Client: How does an antibody grip a surface where charged side chains sit among leucines, alanines and exposed backbone? My target is the response regulatory domain of DctD from Rhizobium meliloti.

Its sequence is: SVFLIDDDRDLRKAMQQTLELAGFTVSSFASATEALAGLSADFAGIVISDIRMPGMDGLALFRKILALDPDLPMILVTGHGDIPMAVQAIQDGAYDFIAKPFAADRLVQSARRAE

My starting Fv is: VH: EVQLVQSGAEVKKPGESLKISCKGSGYDFTILELGWVRQMPGKGLEWMGDILPKYSSTYYSEKFKVQVTISADKSISTAYLQWSSLKASDTAMYYCARPPTITSDFPGYWGQGTLVTVSS VL: DIVMTQTPLSLSVTPGQPASISCRSSQSLEDSGGNNFLHWYLQKPGQSPQLLIYEASNLDEGVPDRFSGSGSGTDFTLKISRVEAEDVGVYYCMQTSYNIYTFGQGTKVEIK

The predicted pose of the binder on its target:
Amino acid sequence: SVFLIDDDRDLRKAMQQTLELAGFTVSSFASATEALAGLSADFAGIVISDIRMPGMDGLALFRKILALDPDLPMILVTGHGDIPMAVQAIQDGAYDFIAKPFAADRLVQSARRAE
Amino acid sequence: EVQLVQSGAEVKKPGESLKISCKGSGYDFTILELGWVRQMPGKGLEWMGDILPKYSSTYYSEKFKVQVTISADKSISTAYLQWSSLKASDTAMYYCARPPTITSDFPGYWGQGTLVTVSS
Amino acid sequence: DIVMTQTPLSLSVTPGQPASISCRSSQSLEDSGGNNFLHWYLQKPGQSPQLLIYEASNLDEGVPDRFSGSGSGTDFTLKISRVEAEDVGVYYCMQTSYNIYTFGQGTKVEIK
């Protein structure tokens, strides 16, 4: 199963559809706060999150996930201005990052490897 | 009971180094961010940065990024704030703080403060 | 950079009367889920700051219900329905959006 976080409703919907067509069960959220509230201690899926979001951003969310379960794979979706932040997250243990714009199969490929 | 206990007051001269400490107890020190806040005499509060001790993951306010080093020793549940060369403008009260819960991103528990005085 | 502006900077209140403190941010503190990343602290004379209200309107455990918080986006208000002597000190708003943490300048509340 997949927790998907992106504050952009159209992109979030597109990514959810892409993942569902590929056979994933997806829970999607507009904010990191709502995703954290829904995340149980025994969640065994993957997390896919945008980096730049109002409020708690994707890096802040990643630090919280590291504290909860360092083995929980997290994939960060990044705009061109966020690549240094994404590289830092990979060095700190994030599973992968995906630069916008991206092809649908790039997203599915990363999610399949993380599962 | 959650407690944050800071090291005692310091009187220093410009150019000297200093390392002050904050010891956390009553919780798992390694999985919660521990932050530092400065309060210059008669002034307001300024967030300096924090550390997630388990991974030594630090984040600094841009203002303080090159002025201080934040670190932690997980084995003794202690975080540190360190200057390599103090200036008179570093005279202030320094507080450590942590969030109320693992999912919170705002200070909830505060240490008692460490007064640092830097004067010739 | 997010600039936090508190008004008034000083407030002198007759005991038992209400007090109101405003906090304005230079940009919205509201996320896409409607959560506001704005918190209120009280620093009593000679003490560490203490949390009063988190996420605009939630009272921290043990805080008297005469304190309340409201607002969203860029404009937030802390209210004390009946000021007591123990409420004296400096009140700070603080924002935690985008992993950038900023306090307001503080509002000193005194009893007259």

Consultant: It has to cover nonpolar atoms while finding partners for the polar groups it takes out of water. All structures here are computed, as is every verdict on whether binding rises, falls or holds; none is measured. H: and L: mark the heavy and light chains, target residues have no prefix, and numbering is sequential along each chain.

Initially, H:Glu33 and H:Asp50 form salt bridges with Lys64 and Arg63, respectively, while the light chain covers the loop around Gly55.

Client: What happens with H:E33T, H:S57F and H:T58D together?

Consultant: Predicted affinity is about the same. H:Phe57 trades serine's hydrogen bonds to Arg63 for packing against Leu59, Phe62, Arg63, Leu66 and Asp92. H:Thr33 gives up the Lys64 salt bridge, but H:Asp105 forms one, and H:Asp58 stays peripheral. Gains and losses may cancel. The parent sequence, meaning the best design so far, stays as it is.

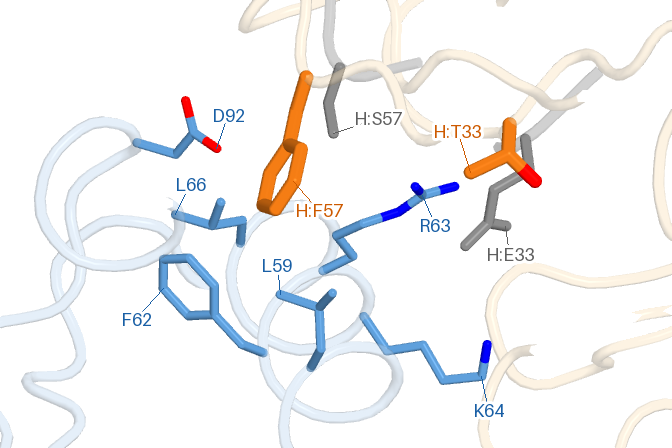
H:S57F and H:E33T are shown with Phe62, Arg63, Lys64 and Asp92, with old side chains gray, new ones orange and target residues blue. In every panel, a dashed line is a polar contact in that particular model; the text counts only contacts that most of the models share.

Client: And H:I102F alone?

Consultant: It leaves predicted affinity essentially unchanged and is not kept. This CDR-H3 position retains its backbone hydrogen bond to Lys64. Isoleucine touches Ala67 and Leu68, whereas the ring touches Lys64 and Ala67, apparently an even exchange.

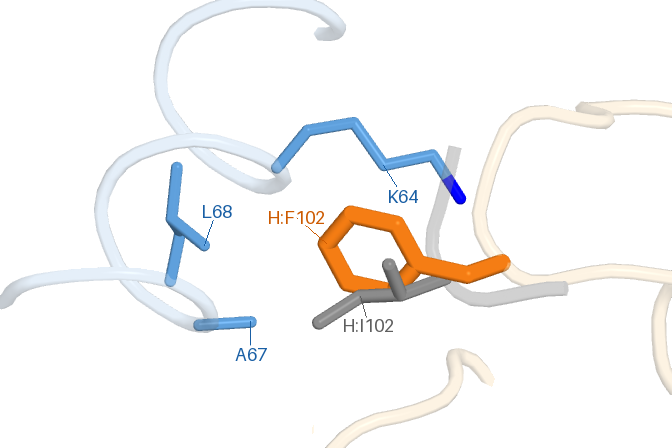
H:I102F is shown with Lys64, Ala67 and Leu68.

Client: What if H:I102F comes with H:S57I and L:G33E?

Consultant: Predicted affinity is higher, and all three enter the parent sequence. H:Ile57, in CDR-H2, loses serine's side-chain hydrogen bond to Arg63, keeps the backbone one, and rests against Arg63 and Asp92. H:Glu33 gains a salt bridge to Arg63, and H:Phe102 again meets Lys64 and Ala67. L:Glu33 reaches Ala30 and Glu34, despite sharing the latter's charge. Better enclosure of Arg63 may help, but no single substitution can take the credit.

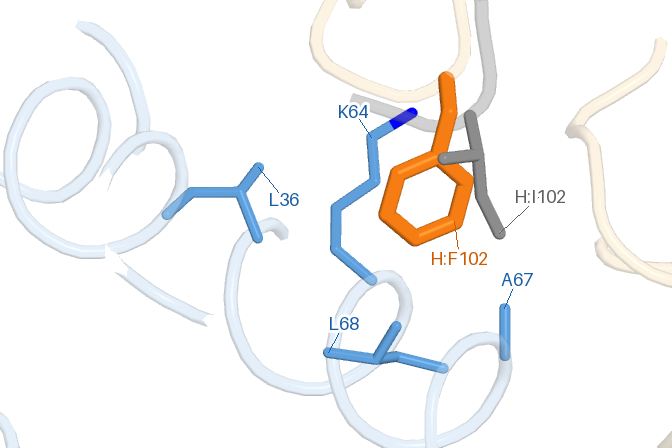
H:I102F is shown with Leu36, Lys64, Ala67 and Leu68.

Client: How about H:Y55V with H:T58S?

Consultant: The pair gives higher predicted affinity and is carried forward. H:Tyr55 lies against Leu66 and Pro70; the smaller valine lies against Leu66 and Ala67. Its neighbour H:Lys54 gains a hydrogen bond to the Ala67 backbone, suggesting that CDR-H2 fits the helix more closely. H:Ser58, like threonine, only grazes Arg63, though it could contribute indirectly.

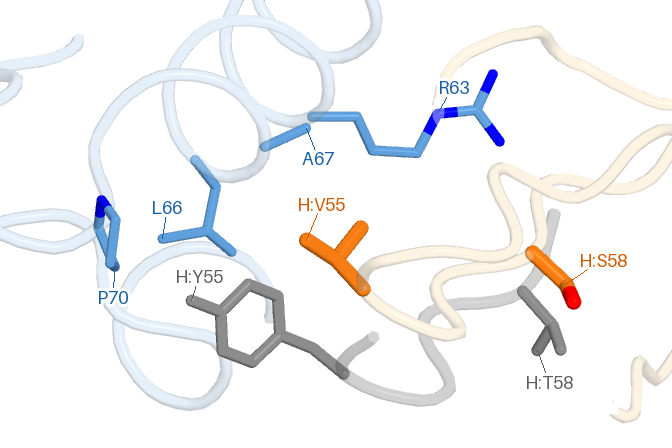
H:Y55V and H:T58S are shown with Arg63, Leu66, Ala67 and Pro70.

Client: What do H:K54W and L:E33M do?

Consultant: They lower predicted affinity, so both are dropped. Tryptophan still touches Ala67 but lacks lysine's hydrogen bond to its backbone. Methionine keeps the Ala30 contact and removes the like charge near Glu34. The lost bond may outweigh that relief.

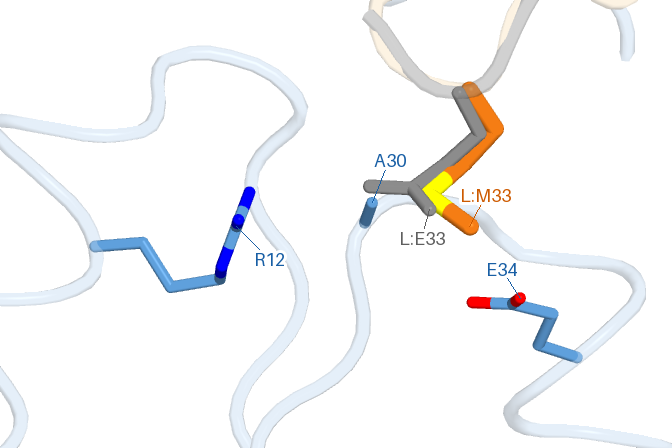
L:E33M is shown with Arg12, Ala30 and Glu34.

Client: And H:I57Y with L:S32N?

Consultant: Predicted affinity is lower, and the parent sequence stands. Tyrosine hydrogen-bonds to Asp92 but loses the backbone bond to Arg63. Asparagine keeps serine's bond to the Asp7 backbone and adds packing there. The antibody shifts, breaking the salt bridges from H:Glu33 to Lys64 and from H:Asp50 to Arg63, which plausibly explains the cost.

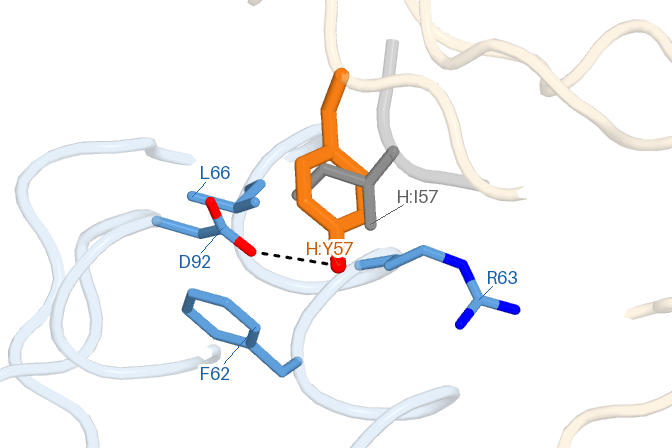
H:I57Y is shown with Phe62, Arg63, Leu66 and Asp92.

Client: What about H:I57W with H:S58A?

Consultant: This step also lowers predicted affinity and is set aside. Tryptophan preserves isoleucine's contacts and adds Phe62 and Leu66, while H:Ala58 remains marginal. The light chain gains polar contacts, and H:Phe102 loses Leu68. These contacts do not readily explain the decline.

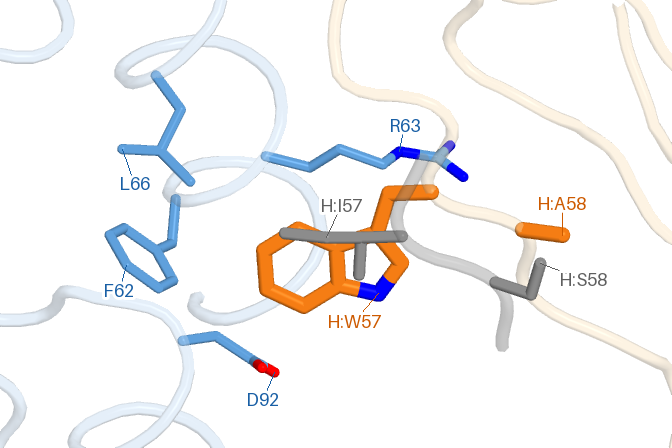
H:I57W and H:S58A are shown with Phe62, Arg63, Leu66 and Asp92.

Client: How does L:I100P fare?

Consultant: Predicted affinity is higher, so proline joins the parent sequence. Neither residue makes lasting contact with the target from this CDR-L3 position. Elsewhere, H:Val55 picks up Arg63 and L:Asn99 loses its packing against Asp57. Proline restricts the backbone and might favor a useful loop shape, but the contacts leave the cause open.

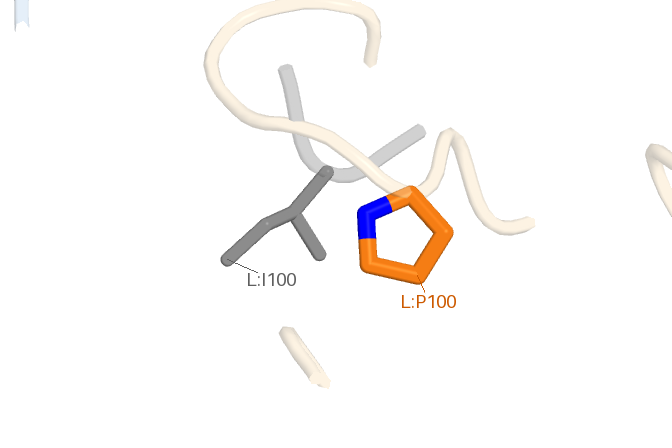
L:I100P is shown with no target residue near enough to draw.

Client: And L:S32Y?

Consultant: Tyrosine gives lower predicted affinity, so serine stays. This CDR-L1 serine hydrogen-bonds to Asp7, whereas tyrosine merely leans against it. A small hydroxyl donor probably suits that acidic residue better than a bulky ring.

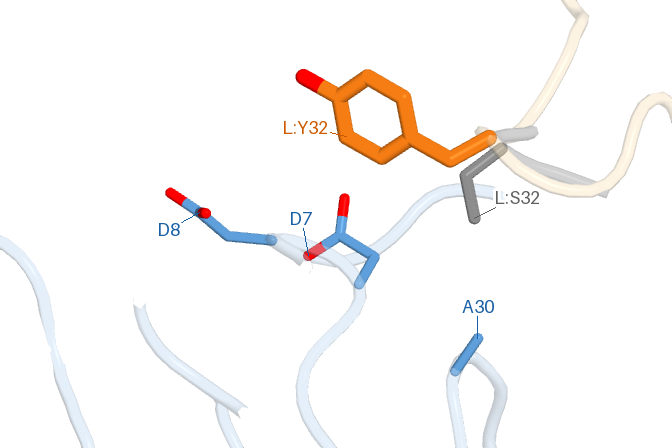
L:S32Y is shown with Asp7, Asp8 and Ala30.

Client: What comes of H:V55I, H:I57E and H:F102G?

Consultant: Predicted affinity is far lower, and none is kept. The antibody has no reliable placement, so its new contacts cannot be read. Judging from the parent sequence, glycine removes the ring against Leu36, Lys64 and Leu68, glutamate brings negative charge toward Asp92, and isoleucine adds bulk near Leu66. Any of these could contribute.

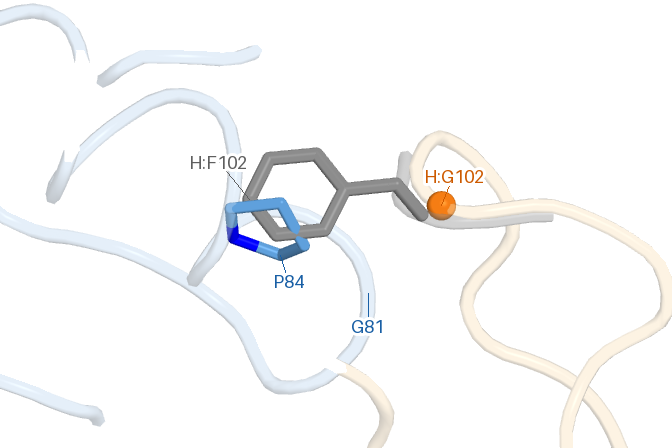
H:F102G is shown with Gly81 and Pro84, with the old binder laid onto the new pose.

Client: What does H:T103L do?

Consultant: With leucine, predicted affinity is higher, and the parent sequence takes it. Threonine in this CDR-H3 position touches Leu36; leucine reaches Ala37 too. A longer, wholly nonpolar side chain likely covers this hydrophobic stretch of helix better.

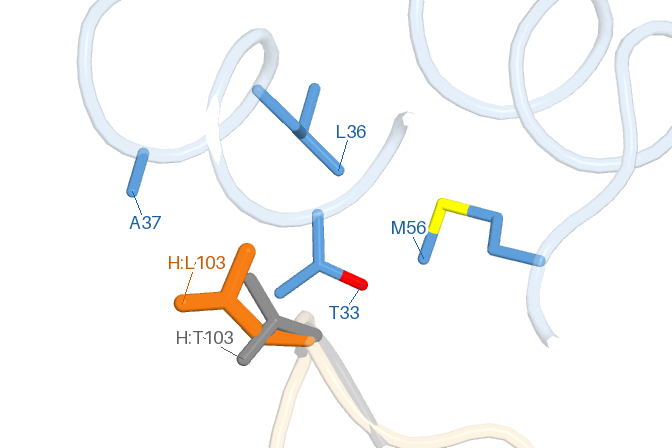
H:T103L is shown with Thr33, Leu36, Ala37 and Met56.

Client: How about H:L52D, H:D105M and L:Y98Q?

Consultant: Together they lower predicted affinity and are discarded. H:Met105 packs against Met56 and Ala60, which aspartate only brushes, and H:Asp52 touches Arg63 as leucine does, without forming a salt bridge. L:Gln98 scarcely reaches Arg52, giving up tyrosine's cover of Arg52, Met53 and Pro54. That loss is a plausible cause, though it is not isolated.

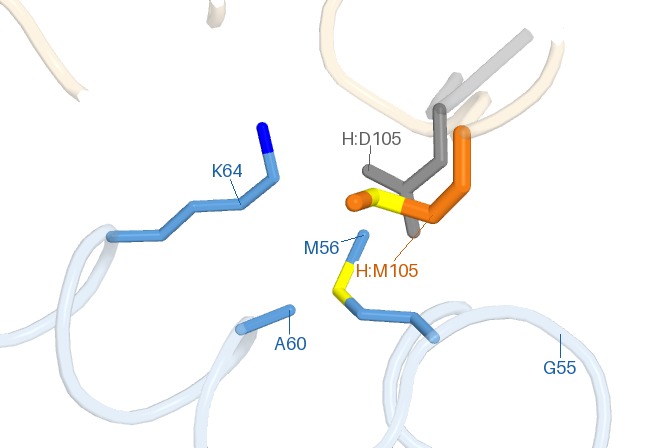
H:D105M is shown with Gly55, Met56, Ala60 and Lys64.

Client: And H:F102I, restoring the starting residue?

Consultant: Predicted affinity is slightly lower, so phenylalanine remains. Isoleucine holds the backbone bond to Lys64 but loses the packing against Leu36, Lys64 and Leu68. Since the two residues are about equal in the starting design, the ring's small advantage seems to depend on its surroundings.

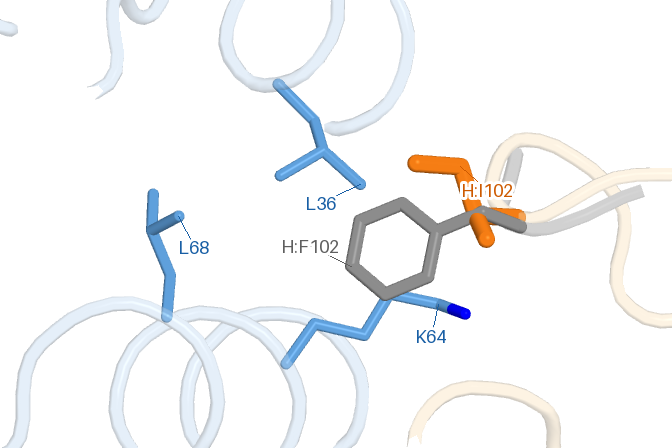
H:F102I is shown with Leu36, Lys64 and Leu68.

Client: What about H:L34V with H:D105I?

Consultant: This step yields slightly higher predicted affinity, and both are kept. H:Ile105 settles against Gly55 and Met56, where aspartate makes only glancing contact. Neither H:Leu34 nor H:Val34 engages the target steadily. Nonpolar cover for Met56 may help, but an indirect effect of valine is also possible.

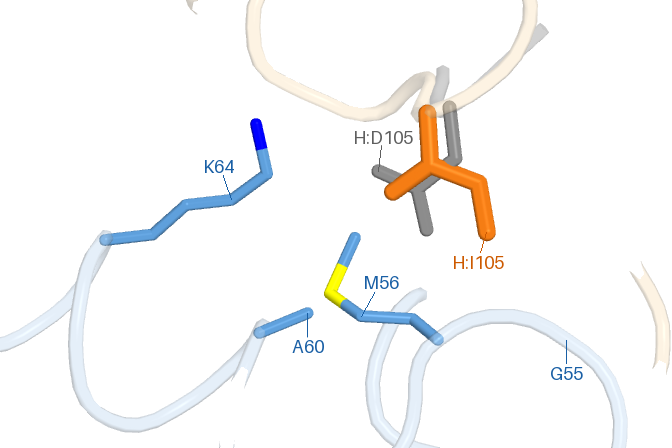
H:D105I is shown with Gly55, Met56, Ala60 and Lys64.

Client: Which design comes out best overall?

Consultant: The one that step produces. Its predicted affinity is far higher than the starting design's, and its interface is modelled with confidence. It carries H:L34V, H:Y55V, H:S57I, H:T58S, H:I102F, H:T103L, H:D105I, L:G33E and L:I100P.

Its sequence is: VH: EVQLVQSGAEVKKPGESLKISCKGSGYDFTILEVGWVRQMPGKGLEWMGDILPKVSISYYSEKFKVQVTISADKSISTAYLQWSSLKASDTAMYYCARPPTFLSIFPGYWGQGTLVTVSS VL: DIVMTQTPLSLSVTPGQPASISCRSSQSLEDSEGNNFLHWYLQKPGQSPQLLIYEASNLDEGVPDRFSGSGSGTDFTLKISRVEAEDVGVYYCMQTSYNPYTFGQGTKVEIK

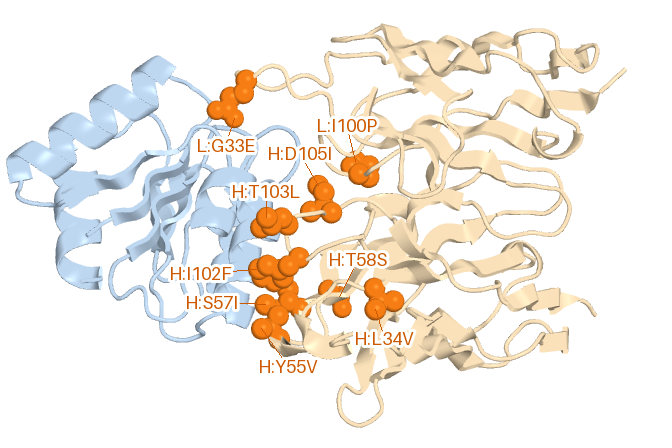
The whole final complex is shown with the target pale blue, the binder pale orange and side chains that differ from the start as orange spheres.

Client: So what does this target want from a binder?

Consultant: The predictions favor paired charges surrounded by nonpolar packing. The acidic H:Glu33 and H:Asp50 meet Arg63, with H:Glu33 also meeting Lys64, and the binder's backbone hydrogen-bonds to both basic residues. Around them, the favored designs have compact aliphatic side chains at H:Val55 and H:Ile57, a donor at H:Lys54, and hydrophobic H:Phe102, H:Leu103 and H:Ile105 over Leu68, Leu36, Ala37 and Met56. In the light chain, they have small, polar L:Ser32 beside Asp7, aromatic L:Tyr98 over the Pro54 loop, and L:Pro100 away from direct contact.

The predictions argue against tyrosine in place of L:Ser32. More tentatively, because these substitutions come in groups, they discourage replacing H:Ile57 with a large aromatic or an acid, stripping the rings from H:Phe102 or L:Tyr98, and adding contacts at the expense of the salt bridges to Arg63 and Lys64.